# Designing a minibinder against a Lacticaseibacillus methyltransferase

The target is methylated-DNA--[protein]-cysteine S-methyltransferase from Lacticaseibacillus.

Target sequence: MTLRSTEISGPNGQWLLVVDDNKVAYIGFPGEDVQDVNKLLRLPVGVTIDDHDVPRKLVTAVTAMVVDDVALSPDNFVENGTPFQQRVWQALRQIPRGQTRTYSELAAAIGQPTAVRAVAHAVATNPVPLAVPCHRVLPKSGSVGQYRGGSKLKAFLLSREGVNPVK

Starting binder sequence: MRYYYDEELYKEMKKAYKKFAKDNKDLEKNKFAKEFFKEMKKNEKLARNPHLMLNYMYAIFIEYSEDDAEYEDAFEDIEDEVYQ

A model of the two together, with the target as the first chain:
Amino acid sequence: MTLRSTEISGPNGQWLLVVDDNKVAYIGFPGEDVQDVNKLLRLPVGVTIDDHDVPRKLVTAVTAMVVDDVALSPDNFVENGTPFQQRVWQALRQIPRGQTRTYSELAAAIGQPTAVRAVAHAVATNPVPLAVPCHRVLPKSGSVGQYRGGSKLKAFLLSREGVNPVK
Amino acid sequence: MRYYYDEELYKEMKKAYKKFAKDNKDLEKNKFAKEFFKEMKKNEKLARNPHLMLNYMYAIFIEYSEDDAEYEDAFEDIEDEVYQ
Repeated sequence: MTLRSTEISGPNGQWLLVVDDNKVAYIGFPGEDVQDVNKLLRLPVGVTIDDHDVPRKLVTAVTAMVVDDVALSPDNFVENGTPFQQRVWQALRQIPRGQTRTYSELAAAIGQPTAVRAVAHAVATNPVPLAVPCHRVLPKSGSVGQYRGGSKLKAFLLSREGVNPVK
Repeated sequence: MRYYYDEELYKEMKKAYKKFAKDNKDLEKNKFAKEFFKEMKKNEKLARNPHLMLNYMYAIFIEYSEDDAEYEDAFEDIEDEVYQ
């Protein structure tokens, strides 16, 4: 099995787009490469990622999401993960643009209020940022916190949604 | 659709968890988690993919443990090992 990848221009540089058939499987921030994708996607033996032949329609659509904050239908994405990761990612999708949640609030929303560390790990391992809006989860302090793409990029993404983390 | 999540391997790891818990009822919680992680590294398929193993660890411990905080130090150490 072979996945396809390409780079797209966006905030802070070249983003990585990885596609499985006609669906987006992974969005990488500037500075990530194919080997970082292998770590996060947990690819089976014999699966490779080639850097060509990504459907132009998906490139155009994802570029609009990354650059212009255009929402895309969930049908464009595949979110591979454990049942627990999938529950967390679905809860992330329910956070409206311009709103945030704490990790504890997210844990409570999935019926697992004591699972804050596990929730934080699921948030951090989101393969399709923006589409699954993990940037909308903040620490209880209200600071920007950690983000796979860096705290500066997280602050930018929140700011374009009208959210300014305190402290 | 192809999945990178291996449901059969996940089920195997869950079965191993249940046996390990039965055989090690008296271990302190953090030691239990670290020893289970070490035991799972003996499985060749899991050892090839330690990030996958960590994802499965979290999902399994949430399913079978009622208080995630009891394992926090162990998972911090395990994450440090996996992400180095």

All structures and outcomes described here are computed predictions, untested by experiment.

## The N-terminal loop and helix 4

The first mutant, Y5G, removes a binder loop tyrosine that rests against target G81, T82 and P83. In silico, it falls far below the parent sequence, meaning the best design so far. Glycine only grazes target L41, R42, P44 and N80. New contacts elsewhere, including a salt bridge from binder R2 to target D20, apparently cannot replace the ring.

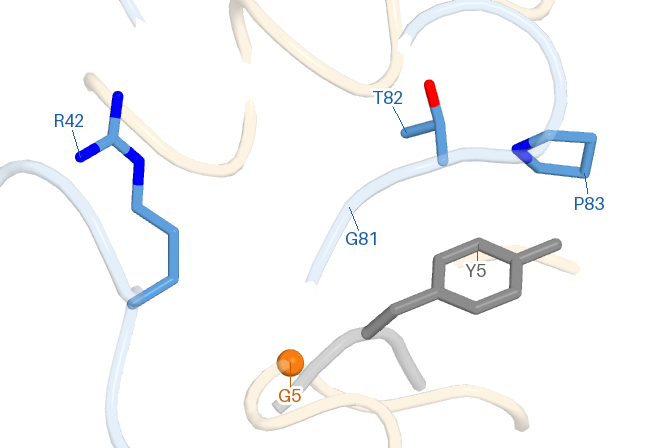
Y5G beside target R42, G81, T82 and P83, with the old side chain gray, the new residue orange and target residues blue. Dashes in these pictures mark polar contacts in a single prediction; some don't hold up in repeat predictions, and the text doesn't count them.

Y58L replaces a helix 4 tyrosine lying against target R117, A118 and H121. The mutation is expected to hurt badly. The binder can no longer be placed reliably, so the cause is uncertain, but leucine may lack the reach and polar tip that this site favors.

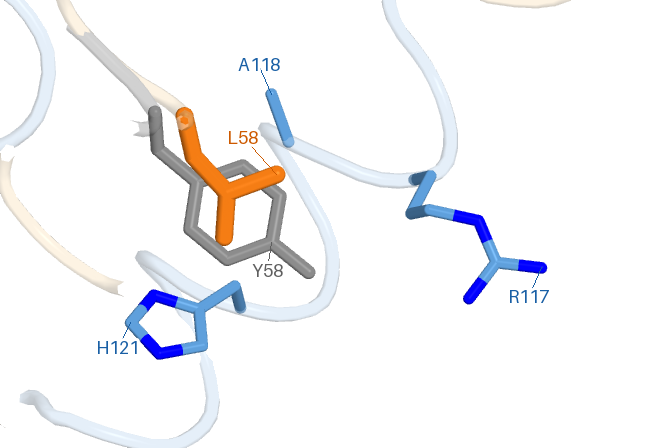
Y58L with target R117, A118 and H121.

Y5L/Y56Q changes two binder tyrosines: Y5, which covers target G81, T82 and P83, and Y56, which meets target T82 from helix 4. This mutant underperforms severely in silico. Its position on the target is uncertain, and the loss cannot be divided between the mutations.

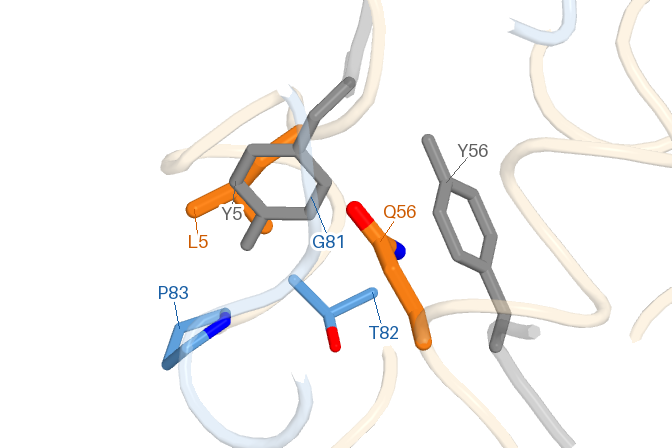
Y5L/Y56Q with target G81, T82 and P83.

Binder L54 leans on target H121, and L54N makes it polar. A large drop in computed performance follows. Asparagine scarcely reaches the histidine, and although binder N55 gains a hydrogen bond to that ring, the lost nonpolar contact probably matters more.

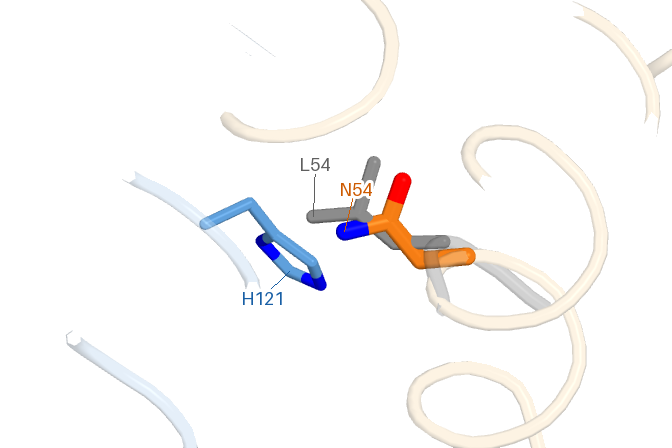
L54N with target H121.

Y5K puts a flexible, charged side chain in place of the ring over target G81, T82 and P83. It is expected to hurt greatly. Lysine finds no lasting partner and binder I62 leaves target A115, though binder E76 gains a salt bridge to target R117. Length alone seems a poor substitute for a flat ring.

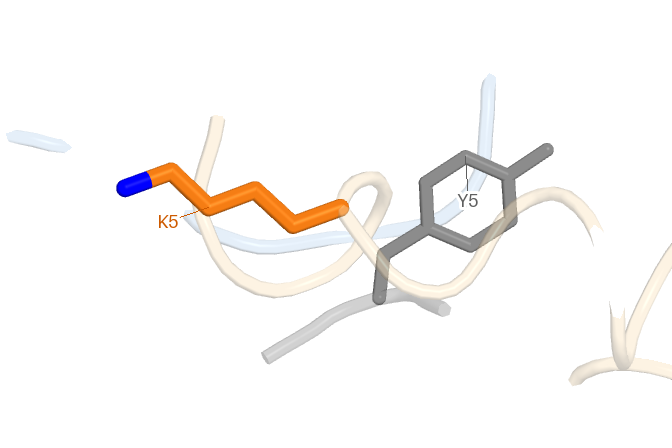
Y5K, with the parent binder overlaid on the mutant's pose.

Y5N offers the same three target residues a small amide. The mutant underperforms the parent sequence in silico, though less severely than the other replacements here. Asparagine only brushes target G81, again suggesting that this surface needs the breadth of tyrosine.

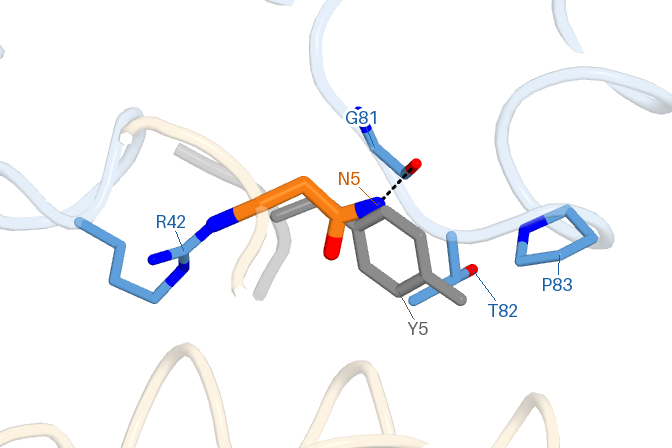
Y5N with target R42, G81, T82 and P83.

Y3T alters a binder loop residue in faint contact with target N80. The mutation is expected to hurt. Threonine forms a hydrogen bond to N80, and binder R2 and Y4 gain contacts too, so the contacts do not explain the decline. The starting design remains the parent sequence.

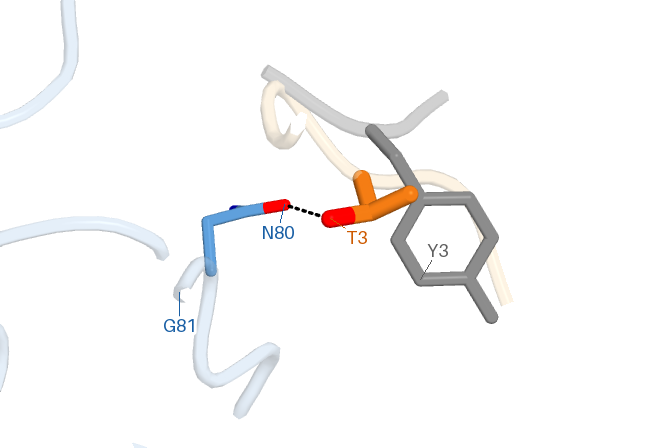
Y3T with target N80 and G81.

## The middle of helix 4

Binder N55 sits against target Q85, and N55D adds a negative charge with little change in shape. This mutant outperforms in silico and becomes the parent sequence. Aspartate keeps that contact and adds a salt bridge to target R42 and a hydrogen bond to target H121, which loses its bond to binder Y83. Binder Y4 also gains a hydrogen bond to target Q85. Pairing the acid with arginine likely drives the gain.

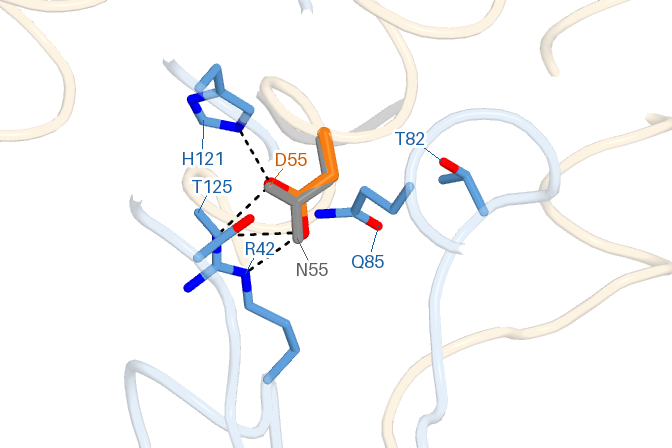
N55D with target R42, T82, Q85, H121 and T125.

A59T enlarges a binder alanine that abuts target T82. In silico, it underperforms the new parent sequence. Threonine hydrogen-bonds to T82 and touches target F84, while binder Y3 leaves target L41. The added contacts may not repay the cost of fitting a β-branched residue into a helix.

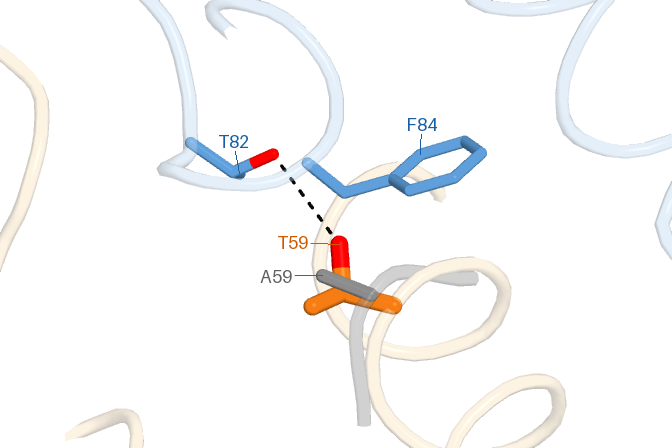
A59T with target T82 and F84.

D55G/E79Q removes two binder acids: D55, which engages target R42, Q85 and H121, and E79, which pairs with target R117. Together the mutations are expected to hurt severely. No dependable model of the complex emerges. Losing both salt bridges is a plausible cause, but neither mutation is tested alone.

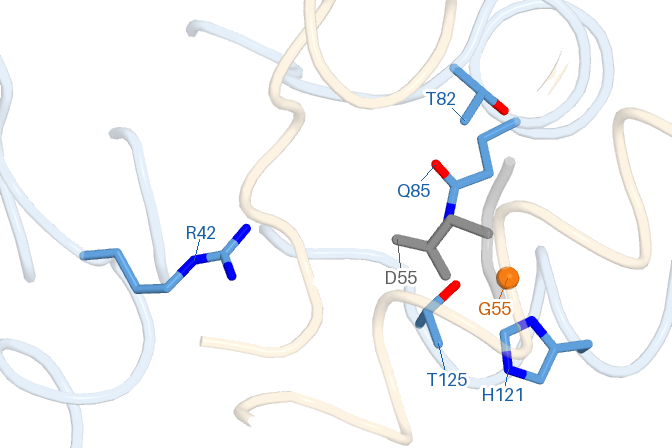
D55G with target R42, T82, Q85, H121 and T125.

## Around target R117

E72D shortens an acid in binder helix 5 that now only skims target R117. The mutation is expected to help and is carried forward. Aspartate settles against the arginine, while binder D68 trades hydrogen bonds to the backbone of target R117 and A118 for a backbone hydrogen bond to target T114. The shorter side chain may let the helix sit more comfortably.

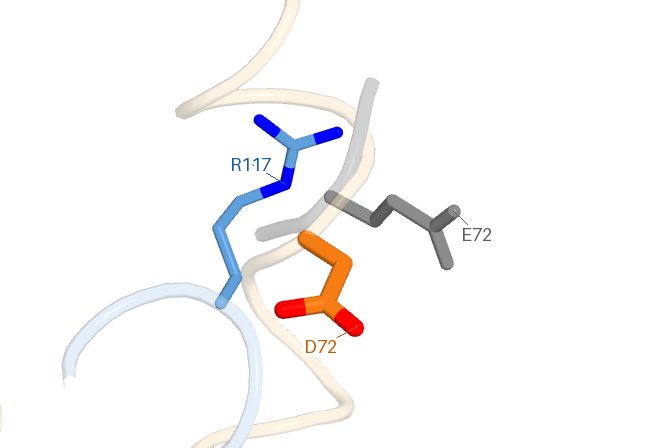
E72D with target R117.

D23K/D68F changes binder D23, a helix 1 residue with no persistent target contact, and binder D68, which touches target A115 and bonds through its backbone to target T114. The pair outperforms in silico, and both mutations enter the parent sequence. Phenylalanine keeps these contacts and reaches target A118. Binder D67 and A69 now engage target T114, although binder D72 leaves target R117. A nonpolar ring plausibly suits the two alanines, but a contribution from D23K cannot be excluded.

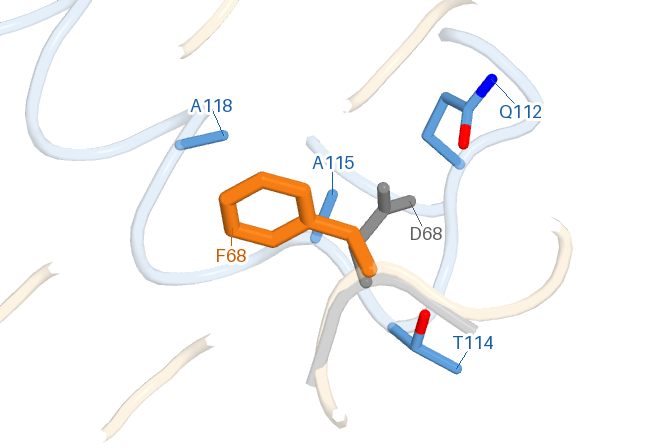
D68F with target Q112, T114, A115 and A118.

Y58E substitutes an acid for the ring spanning target R117, A118 and H121. It underperforms the updated parent sequence in silico. Glutamate touches target F84 and A118 and hydrogen-bonds to target H121, but forms no salt bridge with R117. Binder L54 and D55 both lose their hold on H121, suggesting that tyrosine also supports its neighbors' contacts.

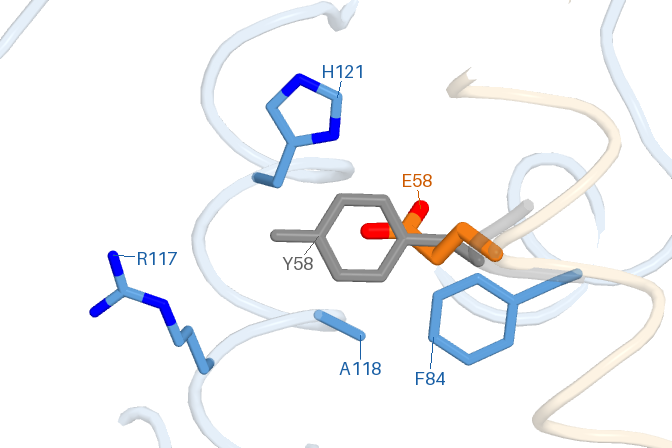
Y58E with target F84, R117, A118 and H121.

Binder E76 lies along target R117 in a salt bridge, and E76D shortens it by one carbon. Computed performance is essentially unchanged, so the parent sequence stays. Aspartate preserves both the packing and the charge pair, which probably explains the tolerance, though binder F68 loses its backbone bond to target T114.

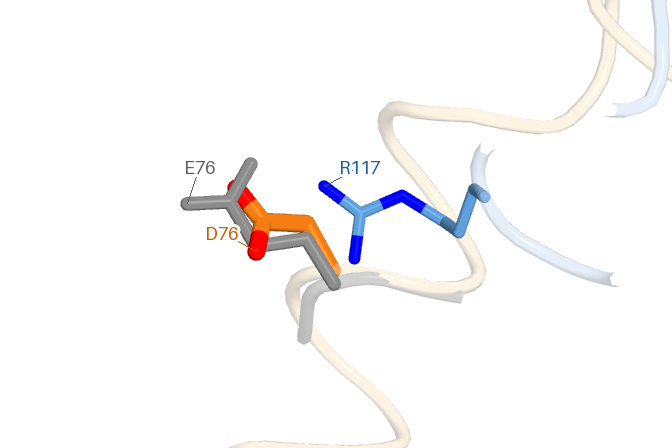
E76D with target R117.

R2V/E79H replaces binder R2, which grazes target M1 and P44, and binder E79, a salt-bridge partner of target R117. The mutant is level with the parent sequence in silico and is not kept. Valine lightly touches target L41, and histidine brushes target H121. The lost bridge may be dispensable because binder E76 also pairs with R117, or the mutations may offset each other.

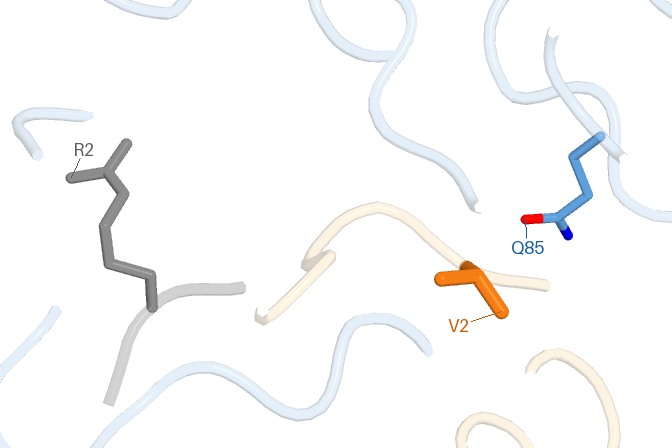
R2V near target Q85, with the parent binder overlaid on the mutant's pose.

## The target R42 and R117 patches

D55H puts an imidazole ring in place of the acid linking target R42, Q85 and H121. It is expected to hurt greatly. Histidine lies against target Q85, H121 and T125, but makes neither the salt bridge nor the hydrogen bond. Read alongside N55D, this points to a preference for a compact negative side chain.

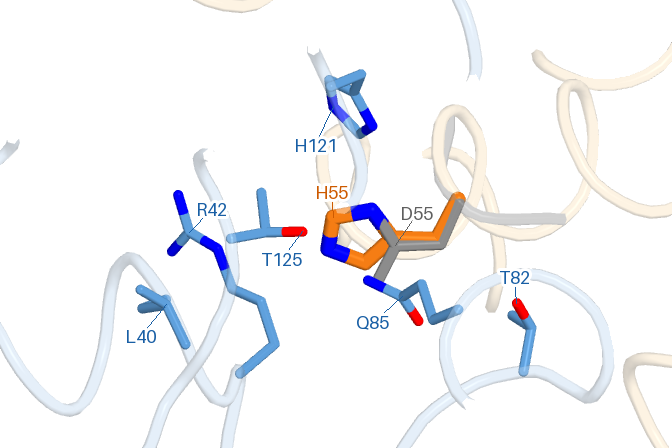
D55H with target L40, R42, T82, Q85, H121 and T125.

N49Y/F75W enlarges binder N49, a loop residue hydrogen-bonded to the backbone of target R42, and binder F75, which just reaches target R117 from helix 5. In silico, the mutant underperforms by a wide margin. Tyrosine shifts to target L43, P44 and the V45 backbone, while tryptophan rests on R117. Binder H51, I62 and E76 lose packing contacts, so the added bulk may unsettle the interface, with either mutation potentially responsible.

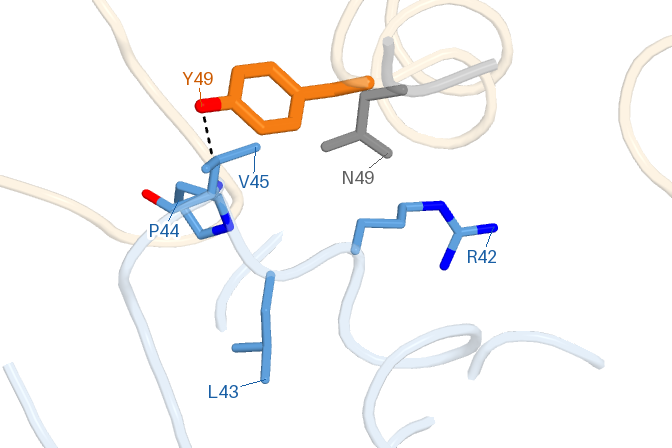
N49Y with target R42, L43, P44 and V45.

E76Q neutralizes a binder acid that rests against target R117 and pairs with its charge. It is expected to make little difference, and the parent sequence is retained. Glutamine keeps the packing without the salt bridge, perhaps because one acid, binder E79, is enough for this arginine.

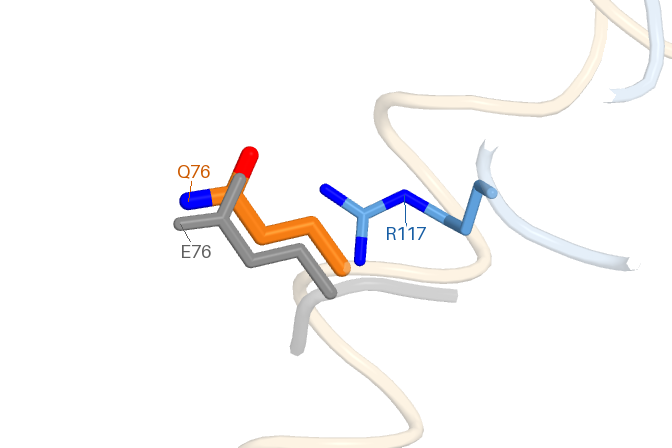
E76Q with target R117.

## The whole interface

The best design carries D23K/N55D/D68F/E72D and far outperforms the starting design in silico, with a confidently modelled interface.

Best binder sequence: MRYYYDEELYKEMKKAYKKFAKKNKDLEKNKFAKEFFKEMKKNEKLARNPHLMLDYMYAIFIEYSEDFAEYDDAFEDIEDEVYQ

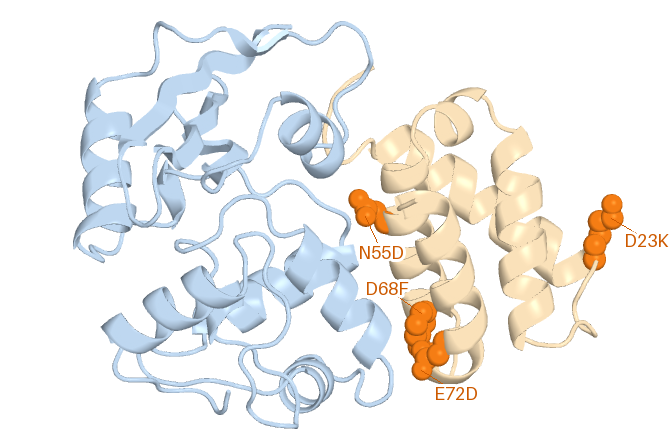
The final complex, with the target pale blue, the binder pale orange and side chains that differ from the start as orange spheres.

The predictions favor tyrosine at binder position 5, over target G81, T82 and P83, and at position 58, across target R117, A118 and H121. They also favor a nonpolar leucine at binder position 54 against target H121, and a short acid at 55 joining target R42, Q85 and H121. Binder Y3 and the small A59 are each preferred to threonine.

In binder helix 5, aspartate is favored over glutamate at 72. Phenylalanine at 68 appears to suit target A115 and A118, though it is assessed only together with D23K. Binder E76 and E79 both pair with target R117, and either salt bridge seems expendable while the other remains.

The changes to avoid in the binder, on these predictions, are removing the rings at 5 and 58, making 54 polar, giving up the charge at 55, and enlarging 49 and 75 together. An extra hydrogen bond alone is a poor guide to stronger predicted binding.